Side-chain choices for a nanobody against a DUF1330 protein

A phenylalanine on one of the target's helices offers a binder an aromatic surface among lysines and glutamates. The target is a DUF1330 domain-containing protein from Alphaproteobacteria, and the binder is a nanobody. All structures and effects on binding described here are computed predictions, not measurements.

Target sequence: MPAYMVILAEINDPAAFRCYALKAAKLITEFGGEYIVRGIGESECLEGDWPDTTRLVISKWPSMATARAFWHSEAYAEIKKLRQGNATVRVRLIEGIEDL

Starting nanobody: ELQLVESGGGLVQAGGSLTVSCAASGRISSNNLMGWSRQAPGKERELVAGILSNGYTVYADSVKGRFTISRDNAKNTLYLQMNSLKPEDTAMYYCAALVISITSSTSFSSKFYWGQGTQVTVSG

Co-folded model of the target and the binder:
């Protein structure tokens, strides 16, 4: 069963957050994750109040176990420091359905 | 160069138990993900169990409660205790290590190491 890590970010310092995001992206790839939504393409709010200032990022993982290993790694703990104070982030790890 | 050698595979009846071992040529307690992946015929390789340098463990849902990963840092050996084995646990079991070195606050490097695998076959 694939897993999805969904990130909502309210960014205070875009340059500092981008530095974090680039390093996190590399580490995600090393642990077997891949971005499927990076929050930099065209987007459209079709219903509800979804501010353009809220960035959505989604990564896909081979499993919940793989995503947890990334999240709890000491390597990620070090990289995560780069976003401290630079953004308010909410992260949810969600089990997906079987790949088609 | 980290080398990983698995042992302990074999044929076991359904409901039985088996321990597989992985001898490492170097220290396994450092900033690494160590773990077991398996590949059954016609399927993709999947992470079965992992242990992080900080002791955090992860398990595939299909083995949770039945399999236990552990390590012996003095022997540089990783273990997978497999209980309540099922035919669907039949696979080649690979020891793996992802070694990550943080070279600066903004940079890191990584390398993946695999063993040759040990076959586990569950009949019955």
């Amino acid at each position: 069963m694939p897993a999805y890590m969904v990130i909502l970010a309210e960014i205070n310092d875009p340059a500092a957050f981008r530095c974090y995001a680039l390093k996190a992206a590399k580490l995600i790839t090393e642990f077997g994750g891949e971005y499927i939504v990076r929050g930099i393409g065209e987007s459209e709010c079709l219903e509800g109040d979804w501010p353009d200032t809220t960035r959505l990022v989604i990564s896909k993982w081979p499993s919940m176990a793989t995503a947890r290993a990334f999240w709890h790694s000491e390597a990620y703990a070090e990289i995560k420091k780069l976003r401290q104070g630079n953004a308010t982030v909410r992260v949810r790890l969600i089990e997906g359905i079987e790949d088609l | 160069e980290l080398q990983l050698v698995e042992s302990g595979g074999g044929l076991v009846q359904a409901g039985g138990s088996l321990t597989v071992s992985c001898a490492a040529s170097g220290r396994i307690s450092s900033n690494n993900l160590m773990g077991w992946s398996r590949q059954a015929p016609g399927k993709e390789r999947e992470l079965v169990a992992g242990i992080l340098s900080n002791g955090y463990t992860v398990y595939a849902d299909s083995v949770k409660g039945r399999f236990t990963i552990s390590r012996d840092n003095a022997k540089n050996t990783l273990y997978l205790q497999m209980n309540s084995l099922k035919p669907e646990d039949t696979a080649m079991y690979y020891c793996a290590a992802l070694v990550i070195s943080i070279t600066s606050s903004t940079s890191f490097s990584s390398k993946f190491y695999w063993g040759q695998g040990t076959q586990v076959t569950v009949s019955g």

Residues are numbered sequentially along each chain, not by an antibody scheme. That phenylalanine, target Phe31, initially meets binder Leu33 in CDR1 and Leu98 and Ile100 in CDR3. CDR3 also reaches the target helix carrying Lys23, Lys26 and Glu30, while CDR2 lies along target Ala65 to Glu74. Each variant is made from, and compared with, the working design, meaning the best so far.

1. The predicted effect of N54W with F108W on binding is a large reduction. In the working design, binder Asn54 hydrogen-bonds to the backbone of target His72 and rests against Glu74, while binder Phe108 lies on target Lys26, Leu27 and Ile79. Tryptophan may be too bulky at either position, but the variant has no reliable modelled pose to show which.

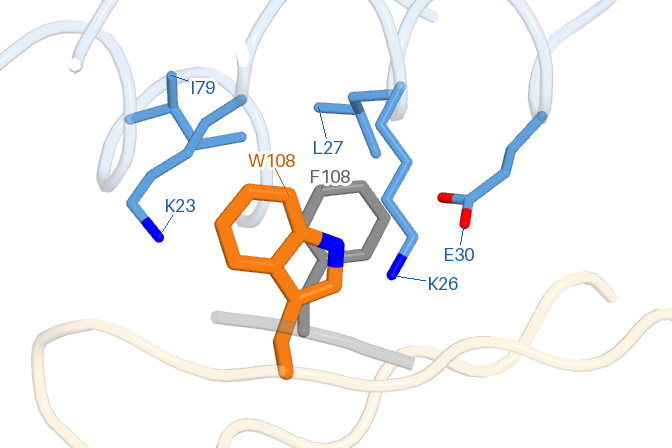
F108W is shown with the old side chain in gray, the new in orange, and target Lys23, Lys26, Leu27, Glu30 and Ile79 in blue. Here and below, any dashes link polar atoms that lie close in one sampled model; the description keeps to bonds found in a majority of the models.

2. Introduced together, N54V and Y59N are a major setback for predicted binding. Valine lacks the amide that binder Asn54 can offer the backbone of target His72. Binder Tyr59 only grazes target Ala65, although its ring could help support CDR2. The variant cannot be placed with confidence, and either loss may contribute.

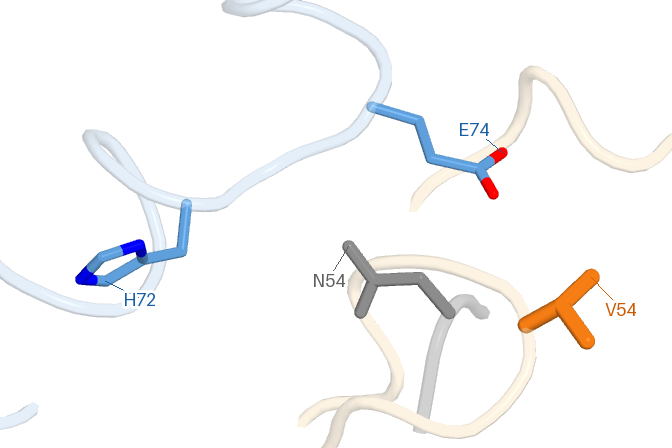
N54V is shown beside target His72 and Glu74.

3. Y59K with I102A probably impairs binding severely, according to the prediction. Binder Tyr59 makes only glancing contact with target Ala65, and binder Ile102 has no consistent partner in this working design. These contacts do not explain the result, and the variant yields no dependable pose.

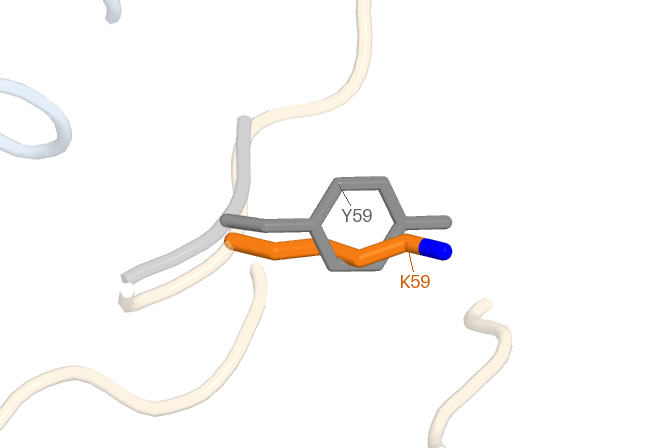
Y59K is shown with no target residue near enough to be drawn.

4. In the L52F and S105R variant, the modelled interaction is greatly weakened, and the pose is uncertain. Binder Leu52 fits against target Ala69, His72 and Ser73, whereas binder Ser105 has no regular contact. A rigid phenyl ring may overfill the leucine's space, though the added arginine cannot be ruled out.

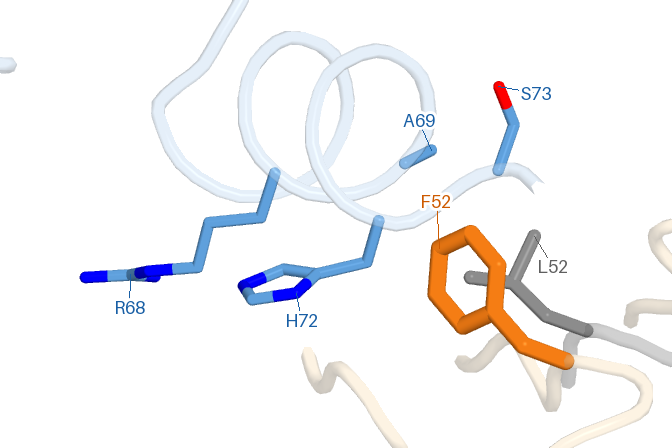
L52F is shown among target Arg68, Ala69, His72 and Ser73.

5. For L52R with N54Q, the computed binding outlook is strongly negative. Arginine brings a charge to where binder Leu52 sits against target Ala69, His72 and Ser73. Glutamine keeps the amide of binder Asn54 but extends it by a carbon, perhaps too far for the bond to the target backbone. No trustworthy pose is available to test either idea.

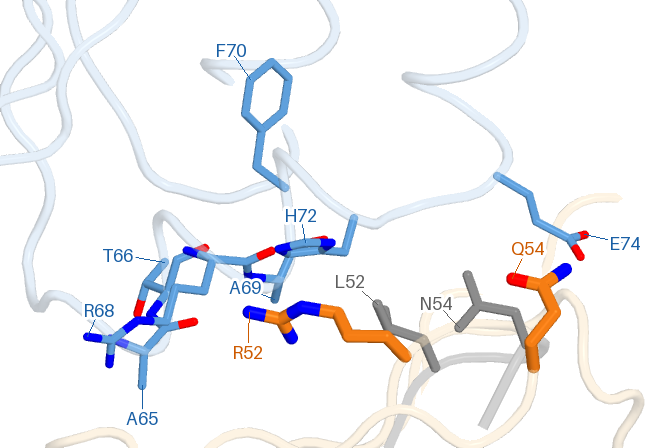
L52R and N54Q are laid onto the earlier design's pose, near target residues including Ala69, His72 and Glu74.

6. Judged against the working design, the predicted effect of T106G with F108Y is about neutral. Binder Tyr108 covers target Lys26, Leu27 and Ile79 as phenylalanine does, suggesting room for a hydroxyl. The backbone hydrogen bond from binder Thr106 to target Lys23 fades to a light touch with glycine. Neither mutation is carried forward from this variant.

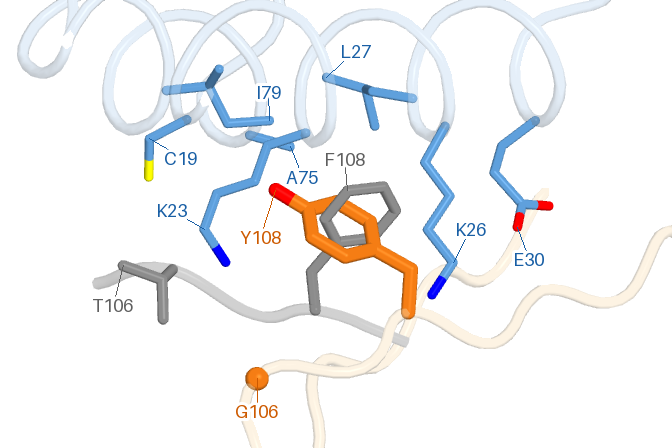
F108Y and T106G are shown with target residues including Lys23, Lys26, Leu27 and Ile79.

7. Introduced into this binder, N54S and S110N are expected to set binding back sharply. Serine may be too short to reach the backbone of target His72 as binder Asn54 does. Binder Ser110 hydrogen-bonds to target Glu30 at close quarters, where a larger amide might fit poorly. Without a settled pose, both explanations remain tentative.

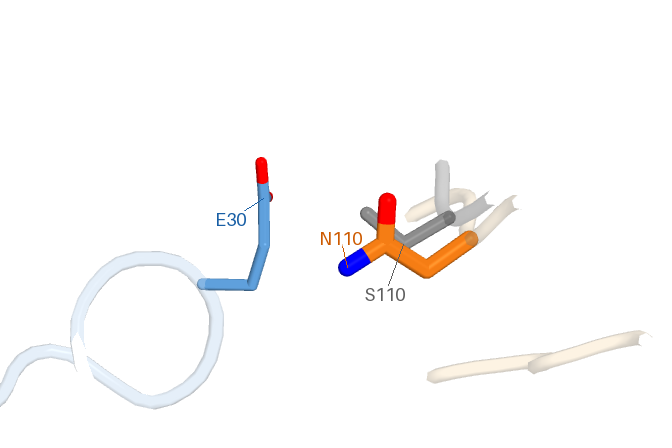
S110N is shown next to target Glu30.

8. S107D with F112W is predicted to improve binding greatly. Binder Ser107 only brushes target Lys23, but aspartate forms a salt bridge with target Lys26. Binder Phe112 hardly reaches target Glu30, whereas tryptophan, whose ring carries an NH donor, hydrogen-bonds to that residue's backbone. Turning marginal contacts into complementary polar ones plausibly explains the gain, though the share of each is unknown. Both mutations enter the working design.

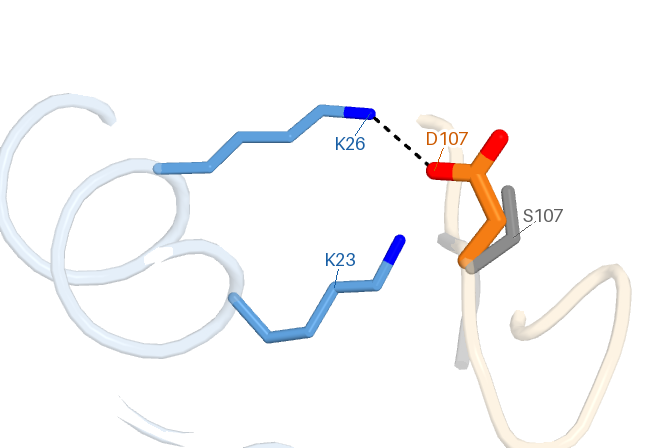
S107D is shown with target Lys23 and Lys26.

9. In the Y56D and F108H variant, the predicted interaction is much weaker, with no clear binding position. Binder Tyr56 both leans on and hydrogen-bonds to target His72, and aspartate has neither its reach nor its ring. Histidine is smaller and more polar than binder Phe108, so it may cover target Leu27 and Ile79 less well.

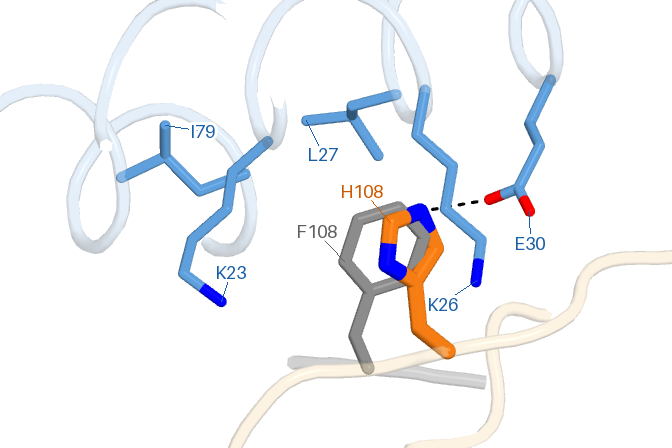
F108H is shown against target Lys23, Lys26, Leu27, Glu30 and Ile79.

10. For V58I with L98M, the modelled binding outlook is far poorer. Binder Ile58 keeps the valine's contacts with target Ala65 and Ala69 but loses Arg68, and binder Leu33 parts from target Ala69. Binder Met98 retains target Phe31 and adds Glu30. Even these conservative mutations may shift a close-fitting interface enough to outweigh an added contact.

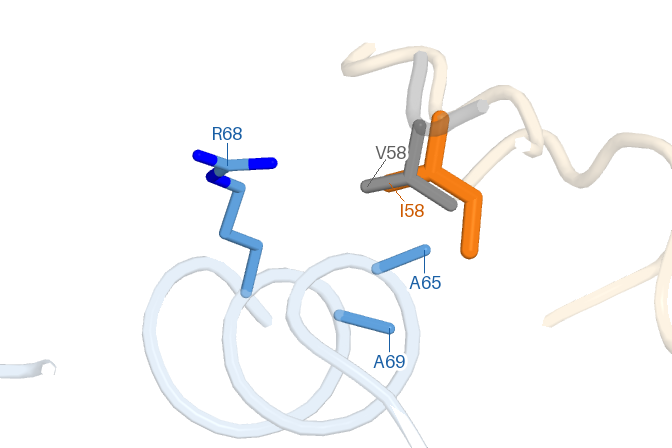
V58I is shown beside target Ala65, Arg68 and Ala69.

11. The computed effect of L98V with D107G is a steep reduction in binding. Binder Val98 no longer reaches target Phe31, and glycine removes the salt bridge to target Lys26. Binder Phe108 also loses its backbone hydrogen bond to that lysine, while binder Trp112 gains a bond to target Glu30. The missing charge pair is a plausible cause, but its effect is not isolated.

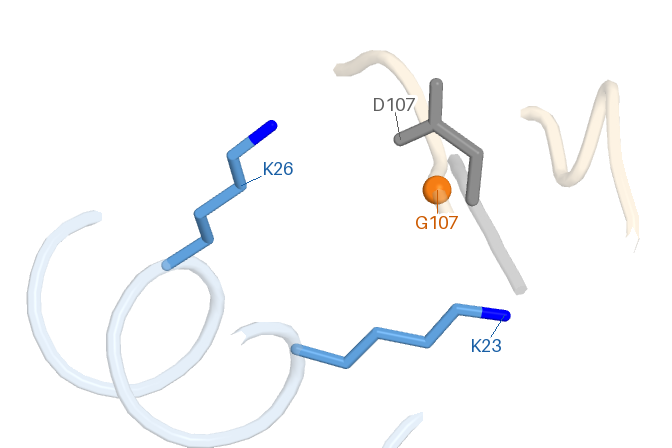
D107G is shown near target Lys23 and Lys26.

12. Introduced as a pair, L98Y and F108Y are a severe setback for predicted binding and leave the pose unresolved. Tyrosine at binder position 108 is tolerated in variant 6, so suspicion falls on position 98, where a large ring replaces the leucine touching target Phe31. Crowding is a reasonable inference, although the two variants differ elsewhere too.

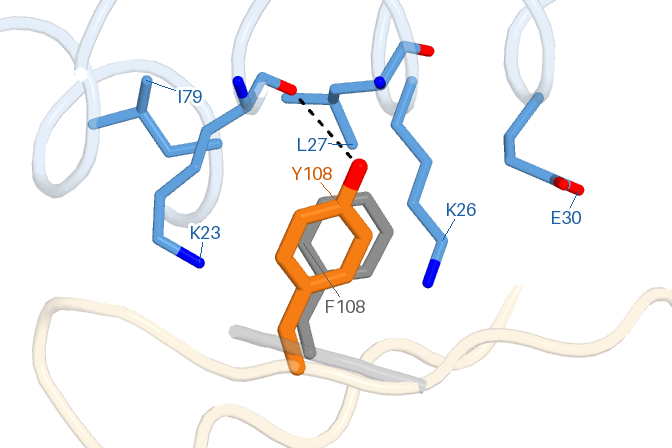
F108Y is shown with target Lys23, Lys26, Leu27, Glu30 and Ile79.

13. L98A with W112R is expected to impair binding heavily. Binder Ala98 loses the leucine's contact with target Phe31, while binder Ile100 picks up target Leu27. Binder Arg112 still hydrogen-bonds to the backbone of target Glu30, as tryptophan does. Since that bond survives, the cost may lie in reduced hydrophobic bulk at either position, or in the new positive charge.

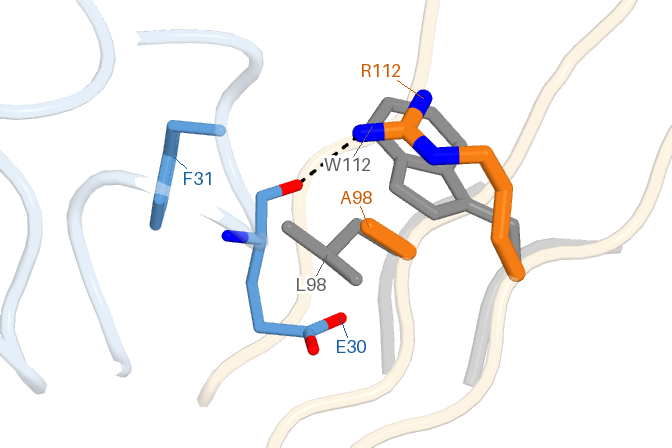
W112R and L98A are shown with target Glu30 and Phe31.

14. In the N31T and S110G variant, the predicted interaction is roughly preserved. Binder Asn31 rests on target Glu74 and Ala75, and threonine gives up those contacts. Binder Gly110 uses its backbone to hydrogen-bond to target Glu30, which may compensate for the missing serine hydroxyl. The working design stays as it is.

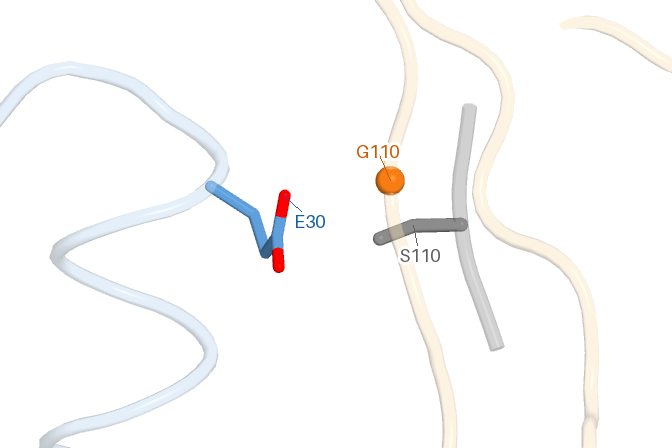
S110G is shown beside target Glu30.

15. For L98I with T106G, the predicted binding outlook is positive. Binder Ile98 leaves target Phe31 and just skims Glu30, while binder Gly106 loses the backbone hydrogen bond to target Lys23. Elsewhere, binder Ile102 settles onto target Ala75 and Ile79, and binder Asp107 switches its salt bridge from target Lys26 to Lys23. Binder Phe108 loses its backbone bond to target Lys26. The benefit may come from CDR3 rearranging, helped by glycine's flexibility or isoleucine's different branching. Both mutations join the working design.

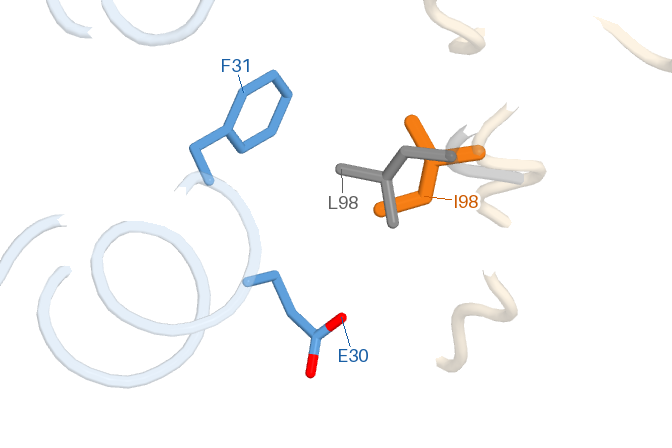
L98I is shown near target Glu30 and Phe31.

16. The modelled effect of N54D with F108Y is a large drop in binding. Aspartate has no side-chain donor for the backbone of target His72 and may be repelled by target Glu74, which would explain why binder Asp54 disengages. Binder Tyr108 gains hydrogen bonds to the backbone of target Lys26 and Leu27 but loses Ile79, and binder Ser110 sits less closely on target Glu30. The new bonds apparently do not offset the losses.

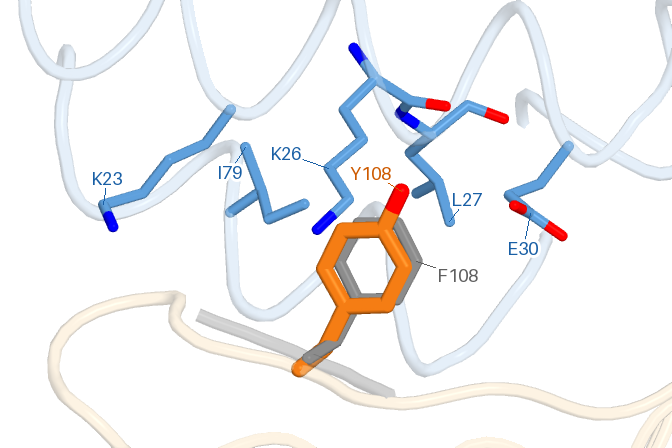
F108Y is shown among target Lys23, Lys26, Leu27, Glu30 and Ile79.

17. Introduced into the working design, G106I and D107T are a setback for predicted binding. Binder Gly106 lightly touches target Lys23, Ile79 and Leu82, and binder Asp107 pairs with Lys23, but their replacements only graze that lysine. The backbones of binder Ser105 and Phe108 gain hydrogen bonds to target Lys23 and Lys26, respectively, while binder Ile102 loses target Glu78. Losing the salt bridge may again matter, as may stiffening the loop.

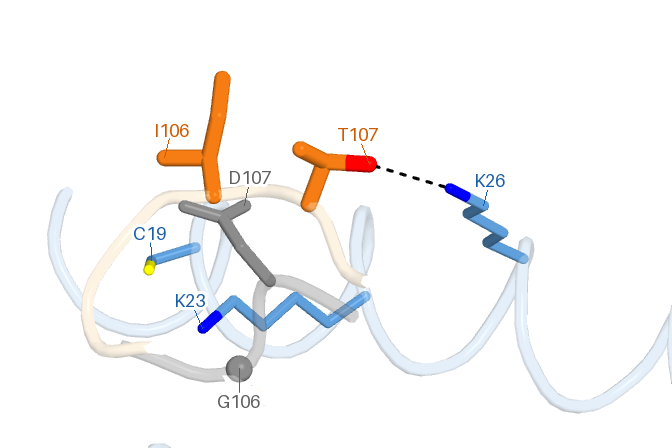
G106I and D107T are shown near target Cys19, Lys23 and Lys26, with the old binder laid onto the new pose.

18. S53K with V58W is predicted to impair binding greatly, and no convincing pose emerges. Binder Ser53 hydrogen-bonds to target Glu74, and lysine may be too long there despite its complementary charge. Binder Val58 lies against target Ala65, Arg68 and Ala69, a close approach to the helix that probably leaves little room for tryptophan.

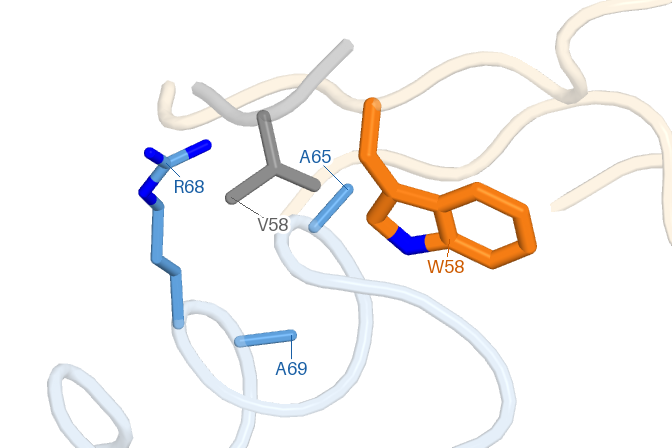
V58W is shown against target Ala65, Arg68 and Ala69.

The best design overall is variant 15, which carries L98I, T106G, S107D and F112W. Its predicted binding is far better than that of the starting nanobody, and its interface is modelled with confidence.

Final nanobody: ELQLVESGGGLVQAGGSLTVSCAASGRISSNNLMGWSRQAPGKERELVAGILSNGYTVYADSVKGRFTISRDNAKNTLYLQMNSLKPEDTAMYYCAAIVISITSSGDFSSKWYWGQGTQVTVSG

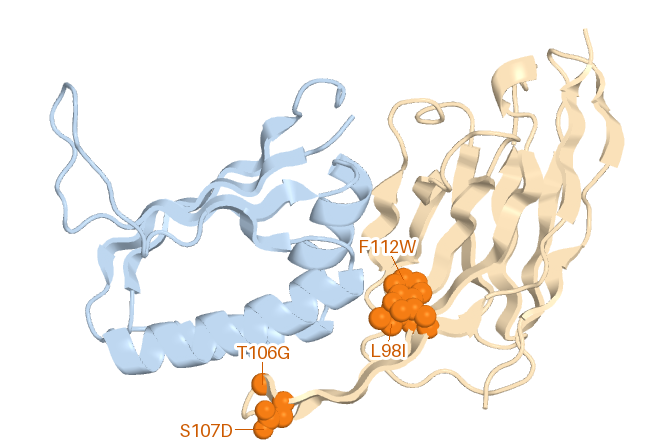
The whole final complex is shown with the target in pale blue, the binder in pale orange and the side chains that differ from the start as orange spheres.

Along target Ala65 to Glu74, the predictions favor keeping CDR2 as it is. Binder Leu52 and Val58 supply modest aliphatic side chains, supported by framework Leu47. Binder Ser53 and Asn54 are short hydrogen-bond donors for target Glu74 and the His72 backbone, and binder Tyr56 offers that histidine a ring and a hydroxyl. Every variant that alters CDR2 fares far worse, although each carries two mutations.

Around target Phe31, Leu27, Ala75 and Ile79, the predictions favor hydrophobic cover from binder Leu33, Ile100, Ile102 and Phe108. On the polar edge, they favor aspartate at binder position 107 for target Lys23 or Lys26, and a small residue at 110 and tryptophan at 112 for target Glu30. Isoleucine at binder position 98 and glycine at 106 are favored together, despite making little direct contact.

The changes to avoid, as far as paired mutations can show, are added bulk or charge in CDR2, any of the tested replacements for binder Asn54, loss of the acid at 107, and residues other than leucine or isoleucine at 98.